The target is a DUF86 domain-containing protein.

Target sequence: MIESDAIRLRHMLDAAQRAMSFAARRSREDLDKDEMLTLSLVKCIEIIGEAATKVSDECQKTNPGIPWDDIIGMRNRLIHAYFDINRDIVWSTITEDLPSLVAELKAVLPDESEQQT

Starting nanobody, numbered sequentially along the chain: QVQLVESGGGLVQAGGSLRLSCAASGFDFSIVNTHWYRQAPGKEREWVAAISGGGRWRHYADSVKGRFTISRDNAKNTVYLQMNSLKPEDTAVYYCNVYALDEGFGVYAYWGQGTQVTVSS

Folding the sequences together gives this model.
């Protein structure tokens, strides 16, 4: 893995973990009441998608288990949603998709992976 | 204790179909992404397909797109790989795999023992 790809993967991981931390002990309804929380979560999702677009084709091909198209498409849908943010989609992304993505990214990054027999 | 058990492999003629199962115990498939890999003799393990915990994301290696379908049955805690239009080049041991986070935000990889698929011409 070349260094620039590792940096992009680390950016994705850090942004995903930040989003999960921001949403910790929160509820879907908090997104209706707390605009700062909502926009922060949206920004984290944007960072994940943007970093994914900059990961090389070779790295994507050697890590095909990571859902590159879905991650990138998530960002693109969110850009169009800025004019009408769908808080249900934001919440489901954070709670249903990001935990798995964090695990996938940790498995790829040299400092994060562990082996289980 | 986490265990993954693959089943459904066998011998089939080219053009035929098989459905593989990956049954989990000790964790819930709905909270992890599940992968199928395969390994042919003398070759490195190759990623085949994946499904997200919620089932919203499904993706496939180019070599199997349009022929294989990954799905899940949450009531049975089982992930399936439906393999249609099988070719001799699909011959391999098929493994399911998950990556799970621990409480300390470490990651563990869990693998099944594999199920043999043999496609004769």

All structures and effects described here come from computational prediction, and none was measured in an experiment.

## Trial 1: Y99→N

The CDR3 mutation Y99→N ranked better than the starting design and became the current lead. The tyrosine had rested against target A107. Asparagine kept that contact and added a hydrogen bond to target E104. Its short amide side chain can donate a hydrogen bond to a carboxylate, which probably explains the gain.

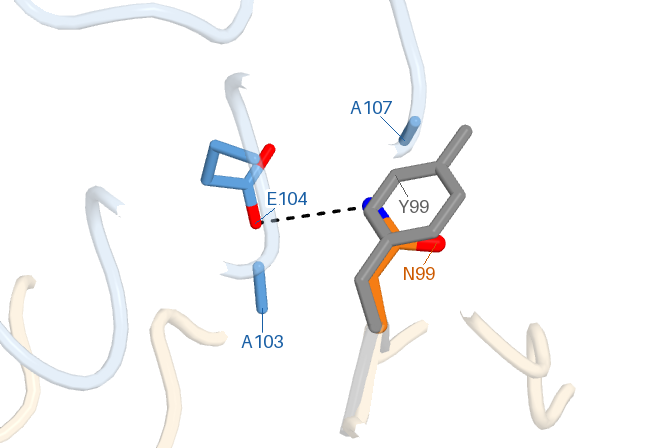
Y99→N near target A103, E104 and A107, with the old side chain in gray, the new one in orange and target residues in blue. Each close-up shows one of several predicted models, with close polar atoms joined by dashes; some don't hold up in repeat predictions, and the text doesn't count them.

## Trial 2: R56→G

R56→G, in CDR2, was expected to hurt and was dropped. Arginine had formed a hydrogen bond with target S92 and a salt bridge with target D97. Glycine offered only a backbone hydrogen bond to D97. Binder W57 gained contact with target L101, but this apparently could not replace a positive charge beside an acidic surface.

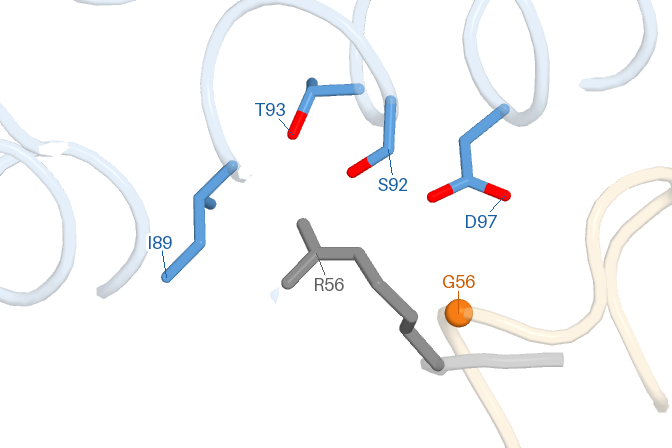
R56→G near target I89, S92, T93 and D97.

## Trial 3: I31→L + W57→Q + L101→F

Together, I31→L + W57→Q + L101→F ranked far worse, and the complex could not be modelled reliably. In the current lead, I31 only grazed target S100, W57 lay across target P67, D70, I71, M74 and D97, and L101 met target V102, A103 and K106. Losing the broad tryptophan ring is a plausible cause, although the mutations were not tested separately.

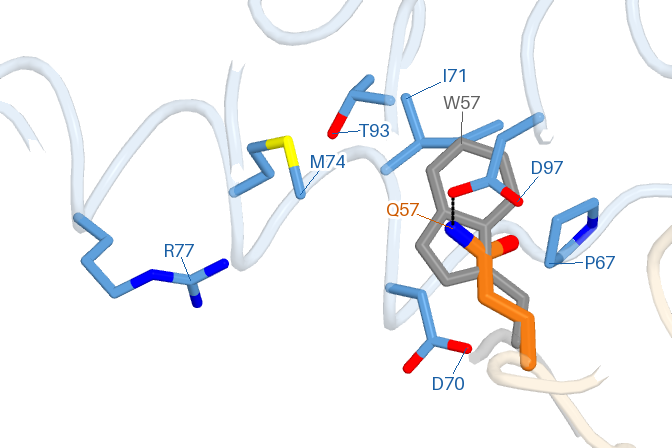
W57→Q near target P67, D70, I71, M74, R77, T93 and D97.

## Trial 4: H59→W

H59→W, in CDR2, was expected to help and was carried forward. Histidine had hydrogen-bonded to the backbone of target P64 and G65 while lying against the G65, I66 and P67 loop. Tryptophan gave up the bond to G65 but kept the rest. Its larger ring may cover this loop more fully, while its NH can still serve as a donor.

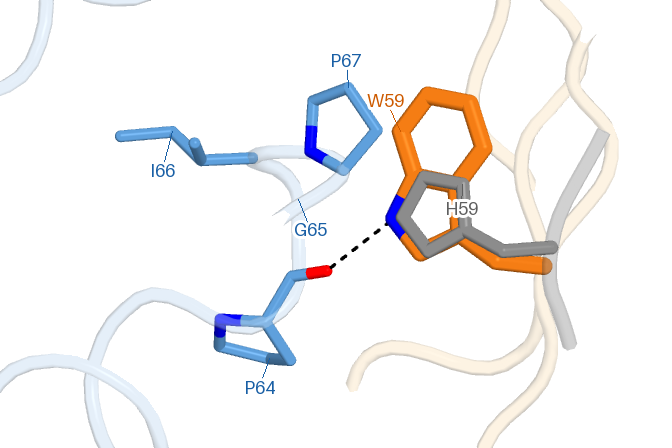
H59→W beside target P64, G65, I66 and P67.

## Trial 5: I31→Q

With I31→Q, in CDR1, the ranking was essentially unchanged, so the current lead stayed. Isoleucine had brushed target P99 and S100, and glutamine brushed only S100. Elsewhere, binder N33 settled against S100, while binder R56 came near the similarly charged target R77. Position 31 seemed too peripheral for this swap to matter.

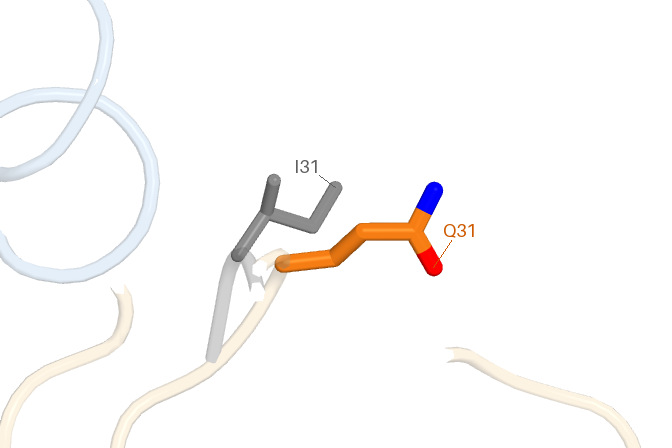
I31→Q, with no target residue close enough to be drawn.

## Trial 6: R56→K + N99→L + F105→L

The combination R56→K + N99→L + F105→L ranked worse and was set aside. Lysine preserved the salt bridge to target D97, and L105 made a backbone hydrogen bond to target K106 where phenylalanine had held no consistent contact. L99 touched target A103 and E104 but could not supply asparagine's hydrogen bond, and binder N33 lost its packing against E104. These losses around E104 may have outweighed the gain, though no single mutation can be blamed.

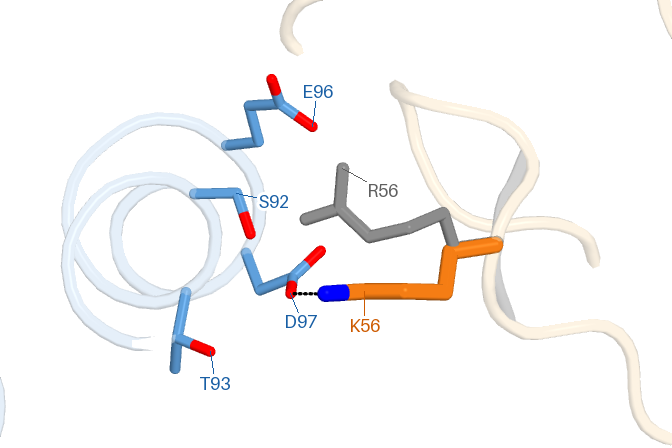
R56→K near target S92, T93, E96 and D97.

## Trial 7: I31→L + V107→T + Y108→I

I31→L + V107→T + Y108→I was expected to hurt greatly and yielded no dependable binding arrangement. Beforehand, I31 had been marginal, binder V107 had nestled against target A103, K106 and A107, and Y108 had leaned on target Q116. Adding a hydroxyl at a largely nonpolar contact while removing the neighbouring ring may have unsettled CDR3, but the individual effects remained unknown.

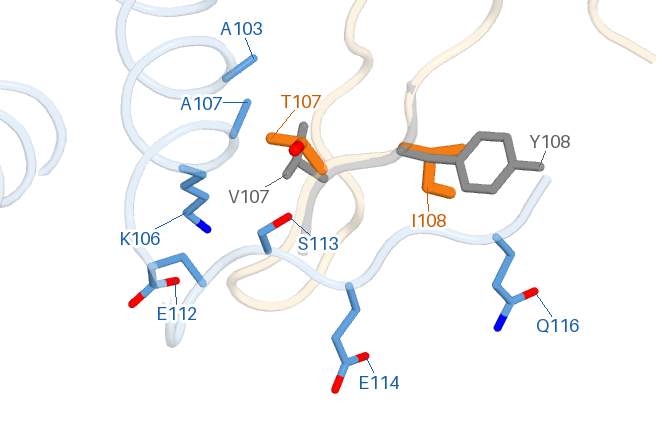
V107→T + Y108→I, laid onto the earlier design's pose, near target A103, K106, A107, E112, S113, E114 and Q116.

## Trial 8: N99→M

On its own, N99→M ranked worse than the current lead. Methionine lost the hydrogen bond to target E104 and only skimmed target A103, E104 and A107. Binder N33 shifted its packing from E104 to target S100, and binder V107 lost touch with target A107. As with tyrosine and leucine, a larger and less polar side chain seemed a poor substitute for the amide.

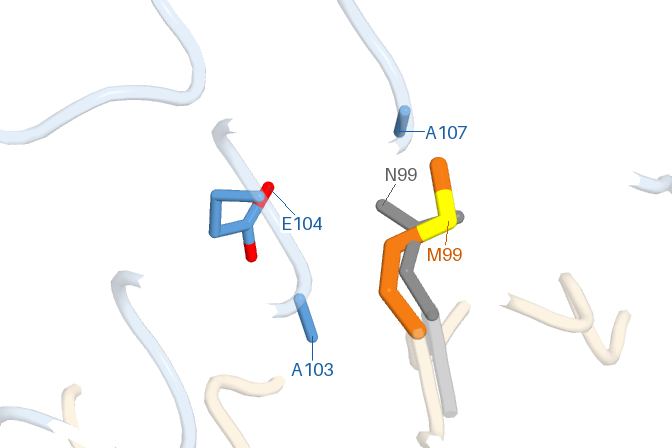
N99→M near target A103, E104 and A107.

## Trial 9: G54→A

G54→A, in CDR2, ranked better and joined the current lead. Glycine had made no lasting contact, whereas alanine lightly touched target E96 and D97. Binder D102 also moved near target E114, an unfavorable pairing of negative charges. These contacts hardly explain the gain, though the methyl group may have filled a small gap or steadied the loop.

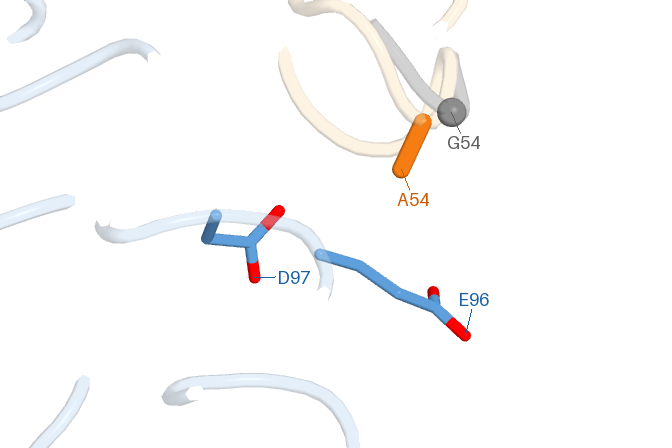
G54→A near target E96 and D97.

## Trial 10: V32→S + A54→Y + W59→S

Combining V32→S + A54→Y + W59→S was expected to hurt considerably, and the variant was discarded. Position 32 still just reached target S100, and Y54 made fuller contact with target E96. S59, however, only grazed target P64, losing tryptophan's hydrogen bond and its coverage of G65, I66 and P67. Packing also disappeared between binder H35 and target E104, binder W57 and target M74, and binder L101 and target K106. The missing ring at 59 was the likeliest cause, though it was not isolated.

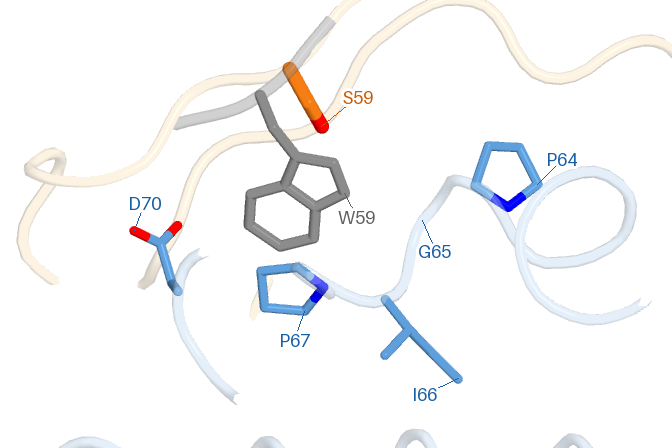
W59→S near target P64, G65, I66, P67 and D70.

## Trial 11: N33→Y + A54→N + V107→M

N33→Y + A54→N + V107→M ranked far worse, with no trustworthy model of the complex. In the current lead, N33 hydrogen-bonded to target S100 and touched E104, while A54 sat lightly by target E96 and D97. Binder V107 fitted against target A103, K106, A107 and S113, with a backbone hydrogen bond to E114. Every replacement was larger, so crowding is a reasonable guess.

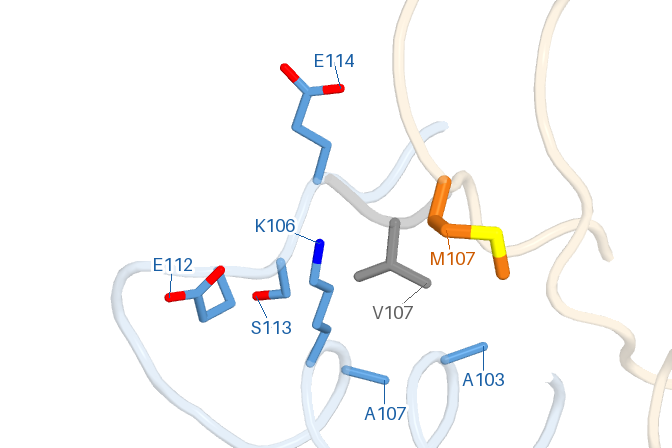
V107→M, laid onto the earlier design's pose, near target A103, K106, A107, E112, S113 and E114.

## Trial 12: R56→S

The single mutation R56→S was expected to hurt and was not kept. Salt bridges to target E96 and D97 gave way to a hydrogen bond to D97. Binder A54 pressed closer to E96 and binder D102 moved away from target E114, but Y108 lost target Q116. As with glycine, a neutral residue apparently could not match arginine's charge pairing.

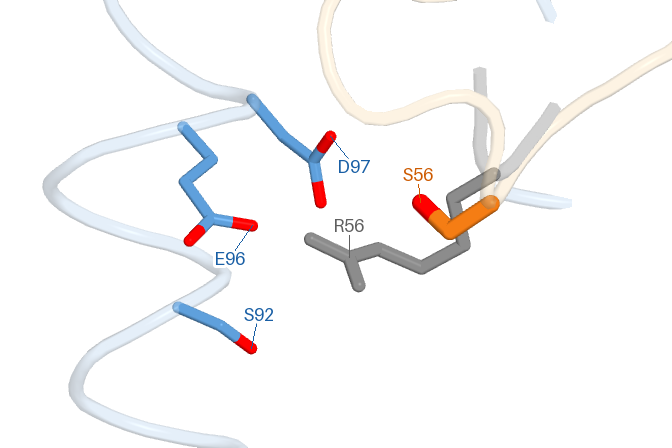
R56→S near target S92, E96 and D97.

## Trial 13: Y108→H

Y108→H, in CDR3, ranked about level with the current lead, which was retained. Histidine lost tyrosine's contact with target Q116, and binder D102 again moved away from target E114. Either the Q116 contact was worth little, or reduced repulsion offset its loss.

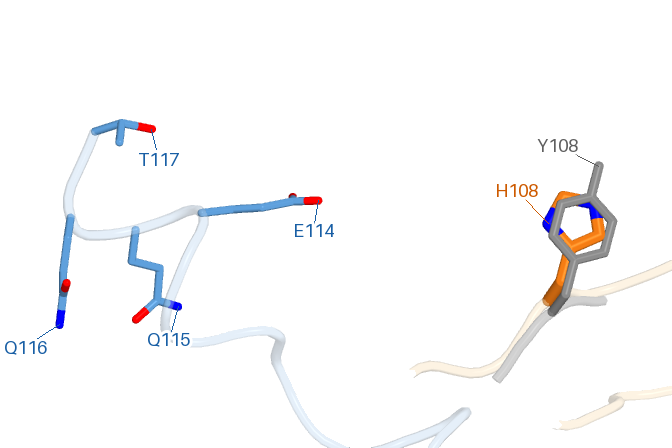
Y108→H near target E114, Q115, Q116 and T117.

## Trial 14: R58→I + G106→Y + V107→A

R58→I + G106→Y + V107→A ranked better, and all three mutations were carried forward. I58 lightly touched target D70, where arginine had made no stable contact. Glycine at 106 had only skirted target K106 and E112, but tyrosine lay along target E112, S113 and E114.

Binder A107 lost valine's contact with target A103, kept the others, and added a backbone hydrogen bond to E112. Binder L101 also let go of target V102. The new ring and smaller neighbour may have let CDR3 lie closer along the target's C-terminal tail, but the credit belongs to the set.

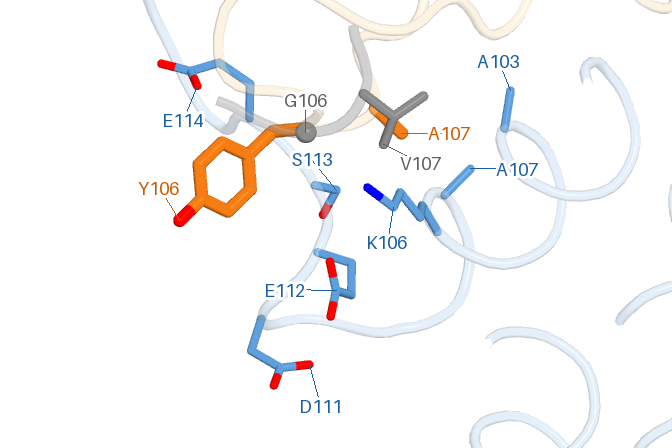
G106→Y + V107→A near target A103, K106, A107, D111, E112, S113 and E114.

## Trial 15: N99→V + E103→D + Y106→D

N99→V + E103→D + Y106→D was expected to hurt badly and was rejected. V99 touched target A103 but lost the hydrogen bond to E104, and binder N33 again lost its packing there. Binder position 103 had no regular contact in either form. D106 lost tyrosine's hold on the tail and merely brushed target K106, while binder A107 lost its backbone bond to E112.

Aspartate was probably ill suited to this acidic tail, although its effect cannot be separated from the other changes. Binder D102's move away from target E114 did not compensate.

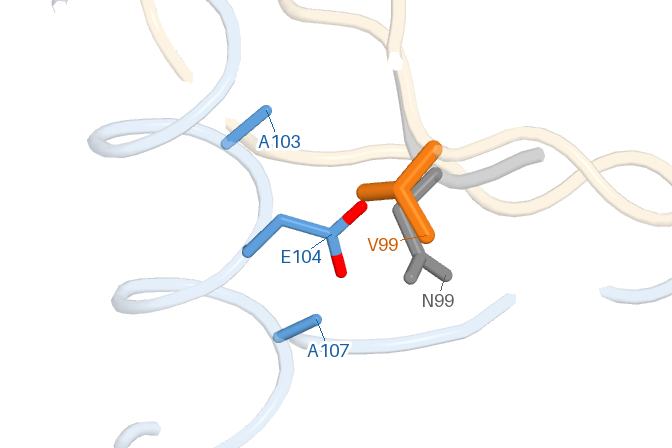
N99→V near target A103, E104 and A107.

## Trial 16: V32→P

V32→P, in CDR1, made no appreciable difference to the ranking and was not adopted. Both residues only just reached target S100, and the loop apparently accommodated proline's rigid backbone here.

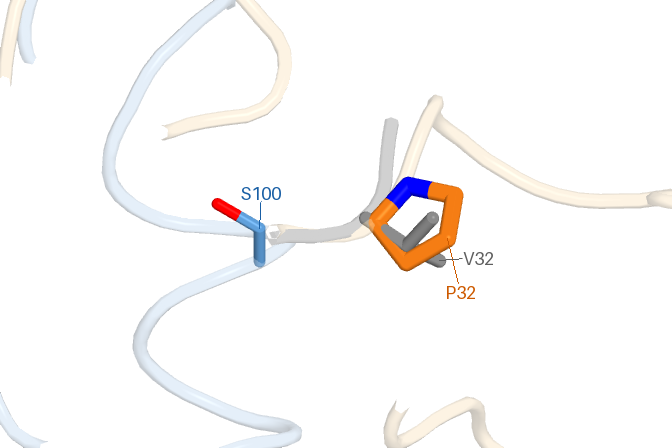
V32→P near target S100.

## Trial 17: A100→P

A100→P, in CDR3, ranked far worse and left the binder's placement uncertain. Alanine had made only faint contact with target A103, so lost packing explains little. Proline restricts the backbone and removes its NH, which may have distorted the loop next to binder N99.

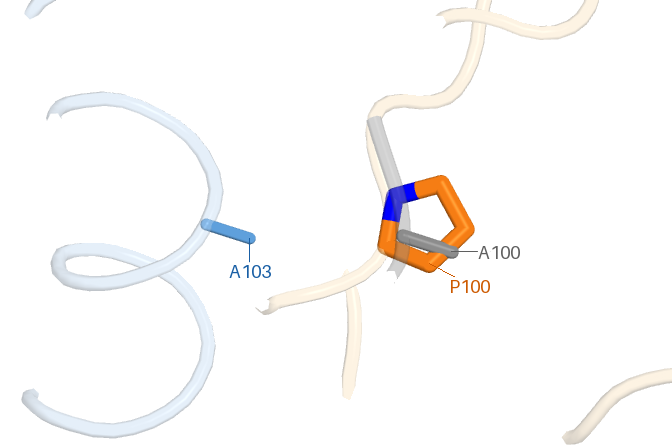
A100→P, laid onto the earlier design's pose, near target A103.

## The final design and the target's preferences

The best design came from trial 14 and carried G54→A + R58→I + H59→W + Y99→N + G106→Y + V107→A. It ranked far better than the start, with a confidently predicted interface.

Final sequence: QVQLVESGGGLVQAGGSLRLSCAASGFDFSIVNTHWYRQAPGKEREWVAAISGAGRWIWYADSVKGRFTISRDNAKNTVYLQMNSLKPEDTAVYYCNVNALDEGFYAYAYWGQGTQVTVSS

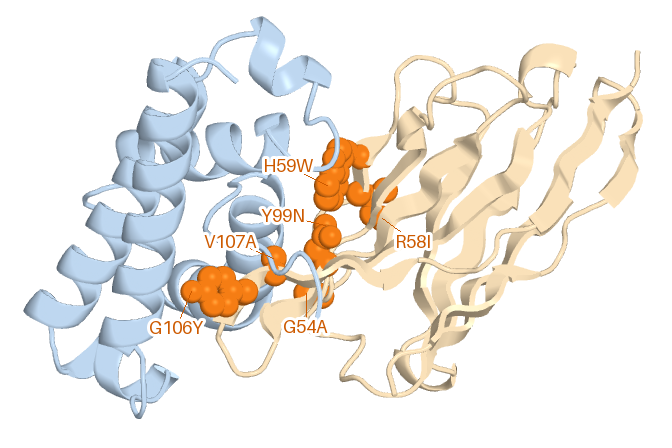
The final complex, with the target in pale blue, the binder in pale orange and the side chains that differ from the start as orange spheres.

The predictions favored broad aromatic side chains over the target's P64 to M74 region, supplied by binder W47, W57 and W59. Of these, only position 59 was tested alone. Beside target E96 and D97, they favored a positive charge at binder 56 and alanine over glycine at 54.

Around target S100 and E104, they favored compact hydrogen-bonding residues. N99 had the clearest support, with binder N33 and H35 contributing in the modelled complex. Along the target's E112 to E114 tail, they favored tyrosine at binder 106 and a small residue at 107, although this pair was tested only together with I58.

Binder positions 31, 32 and 108 each tolerated a substitution. The predictions argued against a neutral residue at 56, a bulky or nonpolar one at 99, and proline at 100. Less certainly, since the evidence came from combined mutations, they disfavored removing the rings at 57 or 59, enlarging 33 or 107, and placing an acid at 106.